Client: The target is a luciferase family protein from Nonomuraea: MAVPLSARGGGQTSYVERAKTEFGTWSVLAMTHAPDAVVFTVGDIEILRLIGRDTAHLHLTRPVLERLHEALAVSAHVHLATQEQDGWITLRLDTRADFDLLVALVSLAIKANTDPA

The starting nanobody is: EVQLVESGGGLVQAGGSLRLSCAASGSISSSDLMGWYRQAPGKQRVVVASILAGGFTFYSNSVKGRFTISRDNAKNTVYLQMNSLKPEDTAVYYCWLFDGTSSDYWGQGTQVTVSS

Computed backbone of the complex, before any changes:
């Protein structure tokens, strides 16, 4: 039996909803709605996709991900799933620490996607 | 370009403390990533602690609870407070900076030796 992703009662604001509110205030980001997702872009580049109640897909780029991979893998007490060598990561937003990490990483993703190498 | 200068290493008894500092010079952004790596004799260089823009920190399991990384963005300086030191912490400690896009910078390293 799978453990539910949320153990809280109804009516609680999810960390995805908090992320939508937070990043909606960032003037450098444009927010658009897609089926089952909210998408944030910098310029014309999608960098963040918020899905469901607990999932964020973030475009760190390959150079950034290569440098952060070891740090993210080593003993950080955060919920993180990495998929694919194309510079995207997936985060589960189950705790406040997950949310705080997302905020820090979105700032980095903005820089990575607006300052070409 | 960026230059990194470490200081604060030395010889200390087990259970003691040291504070490492790393000053960055050159074209530096407060959004750059900084951290500390270490290399023990005969081993690969491994991450000790990192600090992201905005102050989010990561620690390896072997140092969590004993070491604290911090940064002063106005001075482009990162610190590593090392408490409850063990002989296993003996290594050359390297300051690291990543510019968030493509370039890494490394200090020359500072030796930390913990005697039992």

Consultant: Nothing here is measured in a lab; both the structures and the effect of each mutation are computed predictions.

Client: With residues numbered sequentially along each chain, the first mutant is G54F, in CDR2. Gly54 has no steady contact with the target. What happens?

Consultant: Predicted affinity is higher, and G54F is carried forward. Phe54 rests against the target's Val103, so it probably helps by covering nonpolar surface that glycine cannot reach. Elsewhere, binder Phe98 gains contact with target Pro63, while binder Ser31 loses its hydrogen bond to target Lys111.

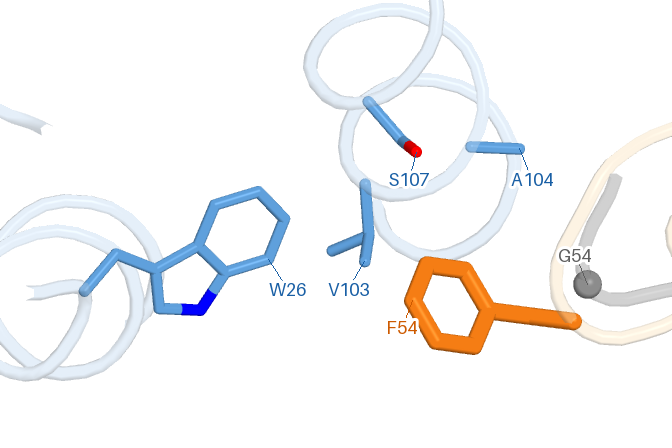
G54F is shown with the old residue in gray, the new side chain in orange, and target Trp26, Val103, Ala104 and Ser107 in blue. Each close-up shows one of several predicted models, with close polar atoms joined by dashes; the discussion ignores those that don't recur across predictions.

Client: What about S29F, in CDR1? Ser29 only grazes the target's Lys111.

Consultant: The prediction is essentially unchanged, so serine stays. Phe29 finds no steady partner, which suggests that a hydrophobic ring adds little without a surface to lie against.

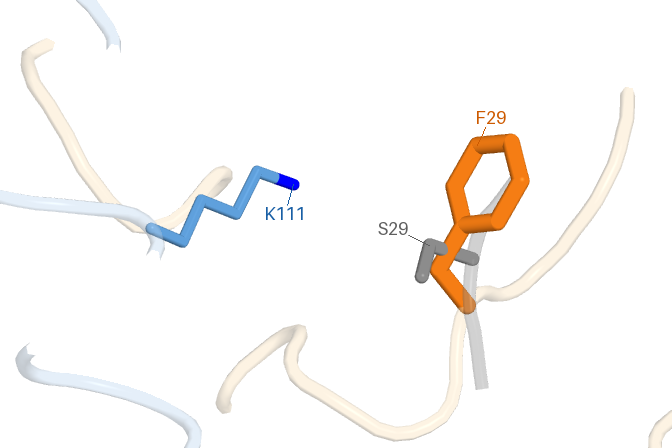
S29F is shown with target Lys111.

Client: In CDR3, Phe98 lies against target Pro63, Val64 and Arg67. How does F98G fare?

Consultant: It comes out far behind in the prediction and is dropped. The mutant cannot be placed confidently on the target, so its contacts are unknown. Losing the ring probably removes important packing, and glycine may also loosen the loop.

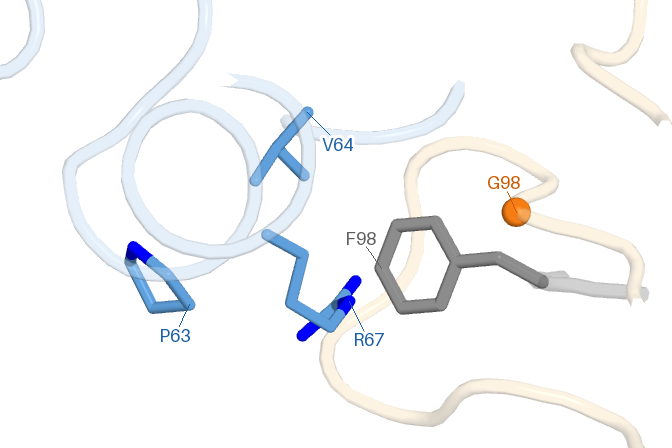
F98G is shown with target Pro63, Val64 and Arg67.

Client: F56L/F58V changes two CDR2 rings. Phe56 touches target Asp100 and Leu101, and Phe58 touches target Ala71 and Leu101. What is the effect?

Consultant: The pair is expected to hurt and is not kept. Leu56 retains the old partners and adds target Ala104, while Val58 holds Ala71 but loses Leu101. The smaller side chains may fill this area less well, though neither can be blamed individually.

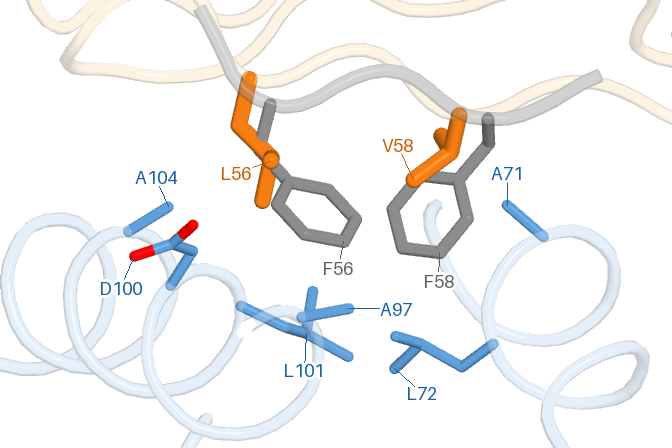
F56L/F58V is shown with target Ala71, Leu72, Asp100, Leu101 and Ala104.

Client: And L33Q, in CDR1, where Leu33 sits against the target's Leu68?

Consultant: Predicted affinity is lower, so leucine stays. Gln33 still meets Leu68, and binder Ser102 gains a backbone hydrogen bond to target Arg67. The likely cost is putting a polar amide, which is better satisfied in water, against a hydrophobic side chain.

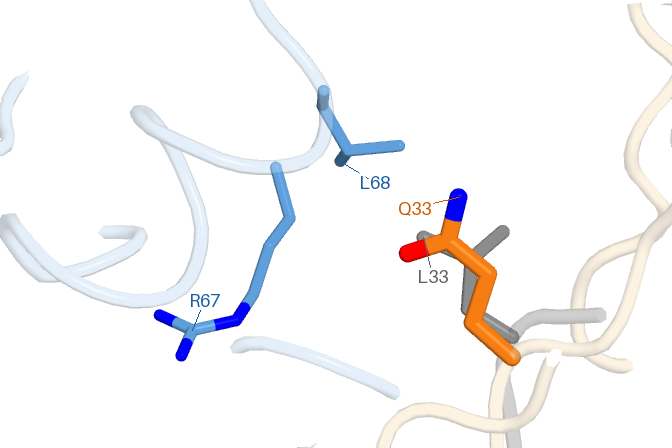
L33Q is shown with target Arg67 and Leu68.

Client: Gly100 in CDR3 lightly brushes target Val64, Leu108 and Ala112. What does G100D do?

Consultant: It is expected to hurt badly and is discarded. There is no reliable bound structure to read contacts from. A charged side chain may not fit beside those nonpolar residues, or the loop may need a backbone shape that glycine adopts more easily.

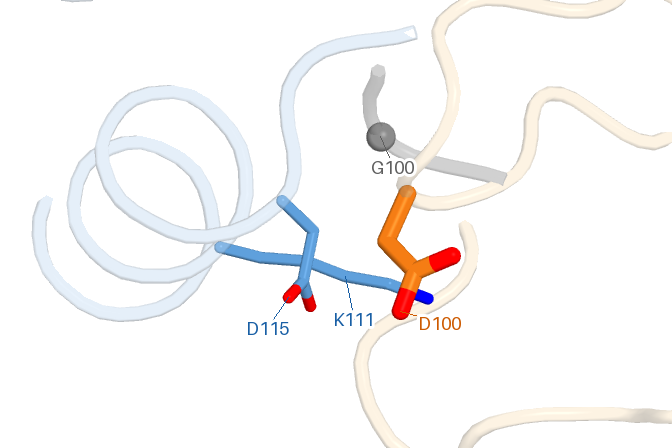
G100D is laid onto the earlier design's pose, with target Lys111 and Asp115.

Client: F98W puts a larger ring where binder Phe98 meets target Pro63, Val64 and Arg67. How does that go?

Consultant: Predicted affinity is much lower, and Phe98 remains. Trp98 touches the same residues, so the contacts do not explain the drop. Perhaps the bulkier indole fits the space less comfortably.

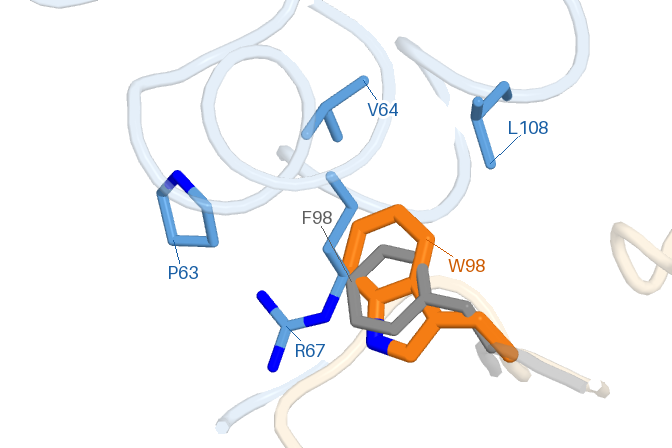
F98W is shown with target Pro63, Val64, Arg67 and Leu108.

Client: What about A53P, in CDR2? Ala53 makes only faint contact with target Ala104 and Ser107.

Consultant: This mutant comes out ahead in the prediction and becomes the best design so far. Pro53 settles against target Ser107 and Leu108, and binder Leu52 also reaches Leu108. Proline probably adds nonpolar contact while steadying the loop against this helix.

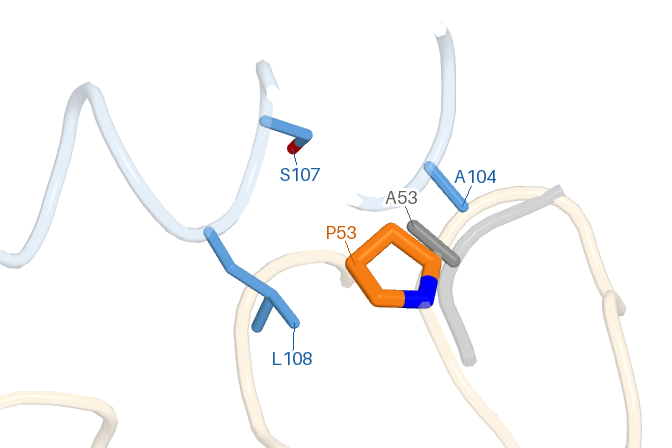
A53P is shown with target Ala104, Ser107 and Leu108.

Client: S103E adds a negative charge to CDR3, where Ser103 has no stable target partner. Does it matter?

Consultant: Predicted affinity is about the same, and the mutation is left out. Glu103 has no stable partner either, so its charge probably contributes little here.

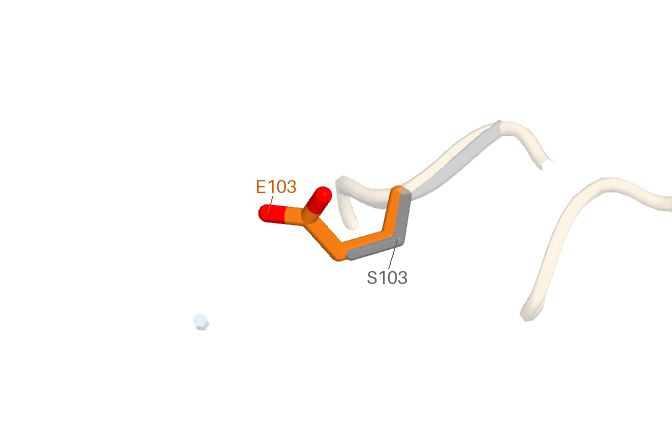
S103E is shown with no target residue close enough to draw.

Client: Binder Phe58 now touches target Ala71, Leu72 and Leu101. What happens with F58L?

Consultant: It is expected to help, and it joins G54F and A53P. Of those partners Leu58 keeps only Ala71, while binder Val47, in the framework, gains packing against target Glu70. Leucine may let the neighboring surface seat better, although the contacts alone do not clearly account for the gain.

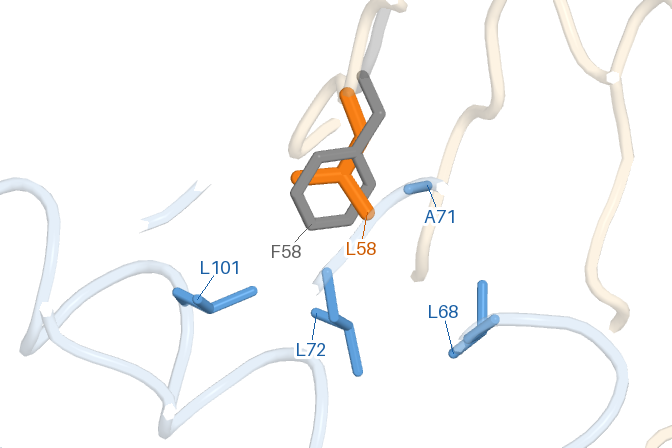
F58L is shown with target Leu68, Ala71, Leu72 and Leu101.

Client: How about F98N/T101V, in CDR3? Phe98 contacts target Pro63, Val64 and Arg67, and Thr101 skims target Pro63, Lys111, Ala112 and Asp115.

Consultant: The prediction puts it far behind, so neither mutation is kept. Val101 packs against Lys111 and Asp115 and makes a backbone hydrogen bond to Arg67, but Asn98 hardly reaches Arg67. Losing the ring is the likelier cause given F98G, though this pair does not isolate it.

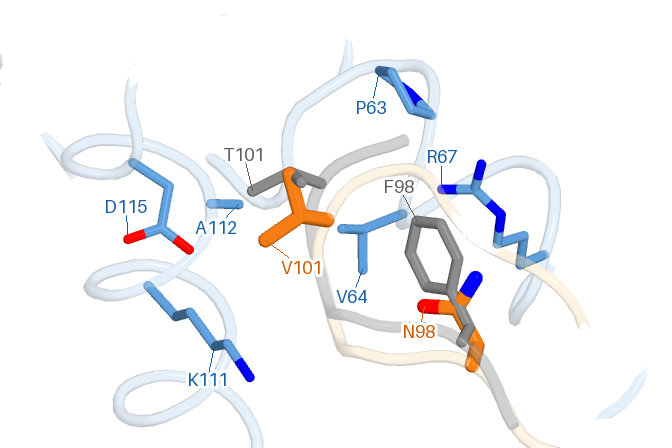
F98N/T101V is shown with target Pro63, Val64, Arg67, Lys111, Ala112 and Asp115.

Client: F98L offers another hydrophobic side chain where binder Phe98 meets target Pro63, Val64 and Arg67. What is the result?

Consultant: Predicted affinity is far lower, and the mutant is set aside. Leu98 holds only Arg67. Binder Phe54 gains target Ala104, but binder Asp99 loses its backbone hydrogen bond to target Lys111. Hydrophobicity alone seems insufficient without the ring's flat shape and reach.

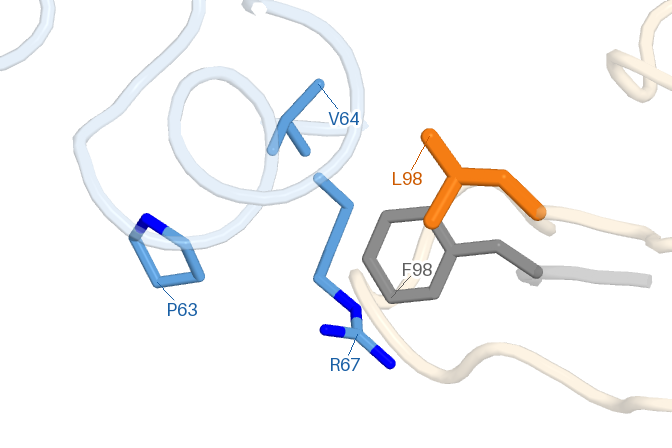
F98L is shown with target Pro63, Val64 and Arg67.

Client: And F98A, which puts a methyl group in place of the ring touching those same target residues?

Consultant: That is also expected to hurt greatly, so Phe98 stays. Ala98 scarcely touches target Arg67. Binder Thr101 gains a backbone hydrogen bond to that arginine, but binder Trp96 loses its packing there, and binder Leu58 loses target Ala71. The ring may therefore support contacts beyond its own.

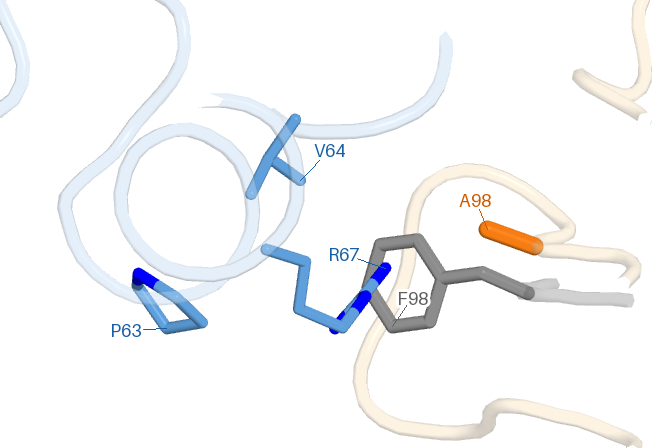
F98A is shown with target Pro63, Val64 and Arg67.

Client: Binder Leu33 currently rests on target Leu68 and Leu108. What does L33E do?

Consultant: It comes out far behind in the prediction and is dropped. Glu33 keeps both contacts and forms a salt bridge with target Arg67, while binder Phe98 loses target Pro63. Burying a charge between leucines probably costs more than the salt bridge returns, consistent with the milder penalty for neutral glutamine.

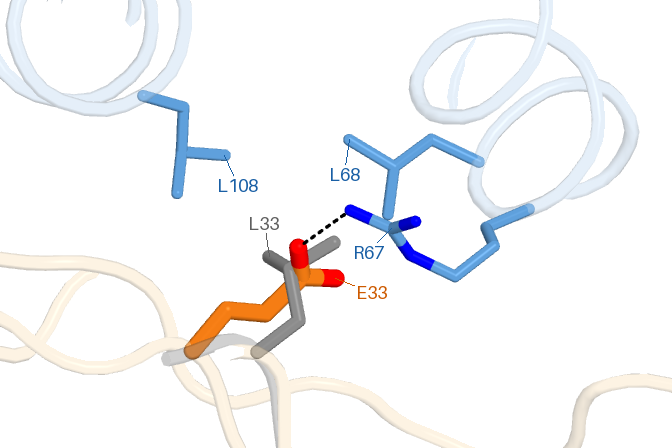
L33E is shown with target Arg67, Leu68 and Leu108.

Client: S31F/L52S spans CDR1 and CDR2. Ser31 grazes target Ser107, Leu108 and Lys111, while Leu52 lies against target Ala104, Leu105 and Leu108. How does it fare?

Consultant: Predicted affinity is much lower, and both mutations are discarded. No dependable binding arrangement emerges. Serine may leave a hydrophobic patch uncovered, or the new ring may crowd the helix; their effects cannot be separated.

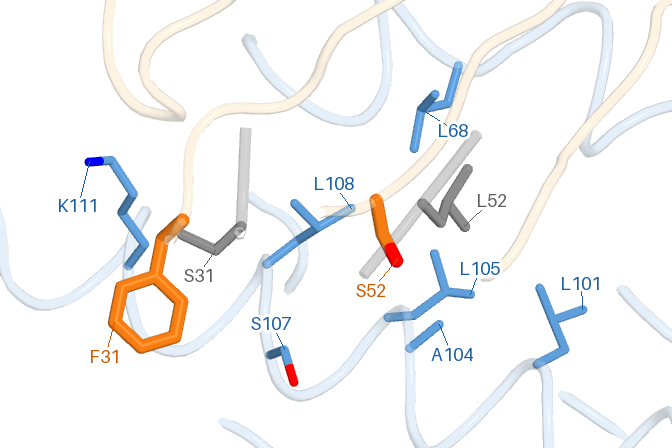
S31F/L52S is shown with target Ala104, Leu105, Ser107, Leu108 and Lys111.

Client: What about L33P/S103E? Binder Leu33 touches target Leu68 and Leu108, and binder Ser103 has no steady contact.

Consultant: Together they are expected to help, making this the best design so far. Pro33 keeps Leu108, and Glu103 just brushes target Arg67. Binder Phe54 gains target Ala104 and Ser107, and binder Ser102 makes a backbone hydrogen bond to Arg67. Meanwhile, binder Leu52 and Phe98 lose target Ala104 and Pro63, respectively.

Proline may shape CDR1 while keeping the position nonpolar. S103E alone makes little difference in an earlier design, which points toward L33P, but proline is not tested alone here.

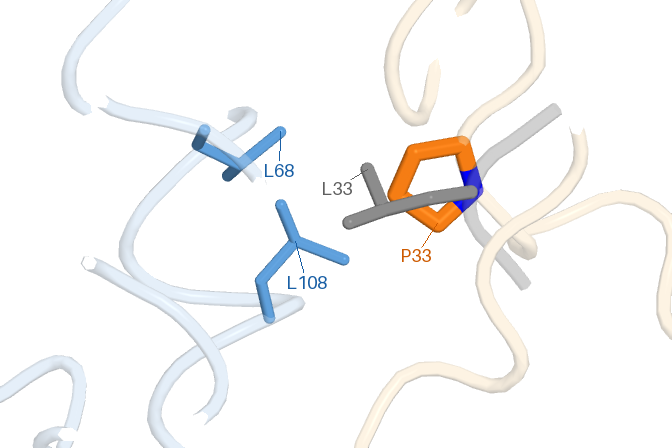
L33P is shown with target Leu68 and Leu108.

Client: Binder Phe98 now contacts target Val64 and Arg67, and binder Thr101 contacts target Lys111 and Asp115. What does F98Y/T101Y do?

Consultant: It comes out roughly level in the prediction and is not adopted. Tyr98 keeps both contacts and hydrogen bonds to the backbone of Val64. Tyr101 rests on target Lys111 and Pro116, while binder Phe54 loses target Ser107. Tyrosine probably preserves the fit of Phe98's six-membered ring, though the two mutations could be offsetting each other.

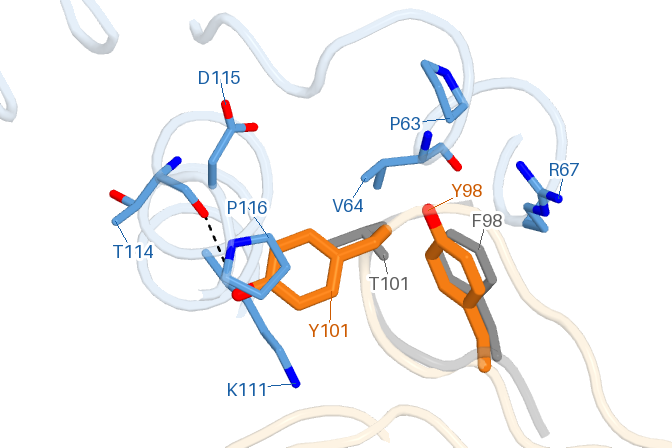
F98Y/T101Y is shown with target Val64, Arg67, Lys111, Asp115 and Pro116.

Client: And L52Q/T101I? Binder Leu52 now only skims target Leu68, Leu101, Ala104, Leu105 and Leu108, while binder Thr101 meets target Lys111 and Asp115.

Consultant: Predicted affinity hardly moves, so neither is kept. Gln52 lightly touches target Leu68, Ala71, Ala104 and Leu108, and Ile101 retains Lys111. Binder Tyr37 gains target Glu70, and binder Pro53 loses target Ser107. Binder Leu58 shifts from target Ala71 to Leu72, and binder Trp96 from target Arg67 to Leu68. These exchanges may balance, and a loosely packed Leu52 may be easier to replace.

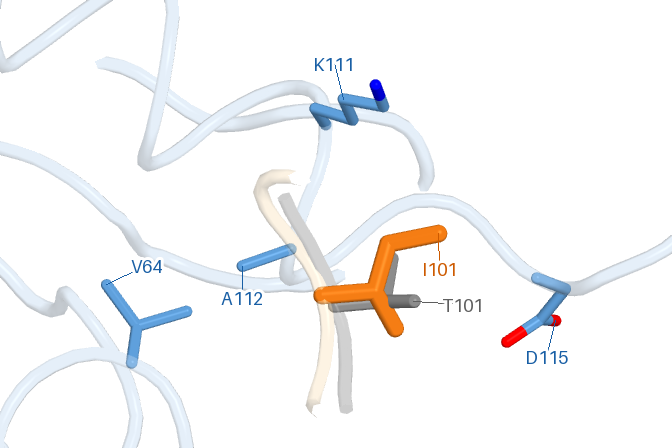
T101I is shown with target Val64, Lys111, Ala112 and Asp115.

Client: Which design is best overall?

Consultant: The one carrying L33P/A53P/G54F/F58L/S103E. It comes out far ahead of the start in the prediction, with a confidently modelled interface. Its sequence is: EVQLVESGGGLVQAGGSLRLSCAASGSISSSDPMGWYRQAPGKQRVVVASILPFGFTLYSNSVKGRFTISRDNAKNTVYLQMNSLKPEDTAVYYCWLFDGTSEDYWGQGTQVTVSS

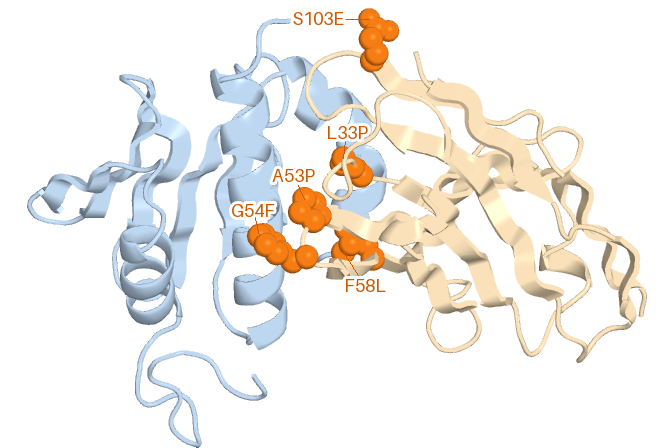
The whole final complex is shown with the target in pale blue, the binder in pale orange, and side chains that differ from the start as orange spheres.

Client: What does this target want from a binder?

Consultant: The predictions favor well-fitted nonpolar side chains against the target's helices. Binder position 98 appears to need a six-membered aromatic ring against target Val64 and Arg67: phenylalanine, or possibly tyrosine. Binder position 33 favors a nonpolar residue near target Leu108, with proline in the best design. In CDR2, the favored set is Pro53 and Phe54 along target Val103 to Leu108, and Leu58 at target Ala71, with Phe56 retained against target Asp100 and Leu101.

Polar contacts surround this packing. Binder Asp32 and Asp104 form salt bridges with target Lys111 and Arg67, respectively, and binder Asp99 and Ser102 add backbone hydrogen bonds to the same pair. Binder Trp96 also lies against Arg67, though no mutation tests these supporting residues.

The predictions argue against shrinking binder Phe98 or enlarging it to tryptophan, putting glutamine or glutamate at binder position 33, and replacing binder Gly100 with aspartate. They also disfavor the pairs S31F/L52S and F56L/F58V. Where a new hydrogen bond or salt bridge comes at the expense of a good nonpolar fit, the predictions favor keeping the fit.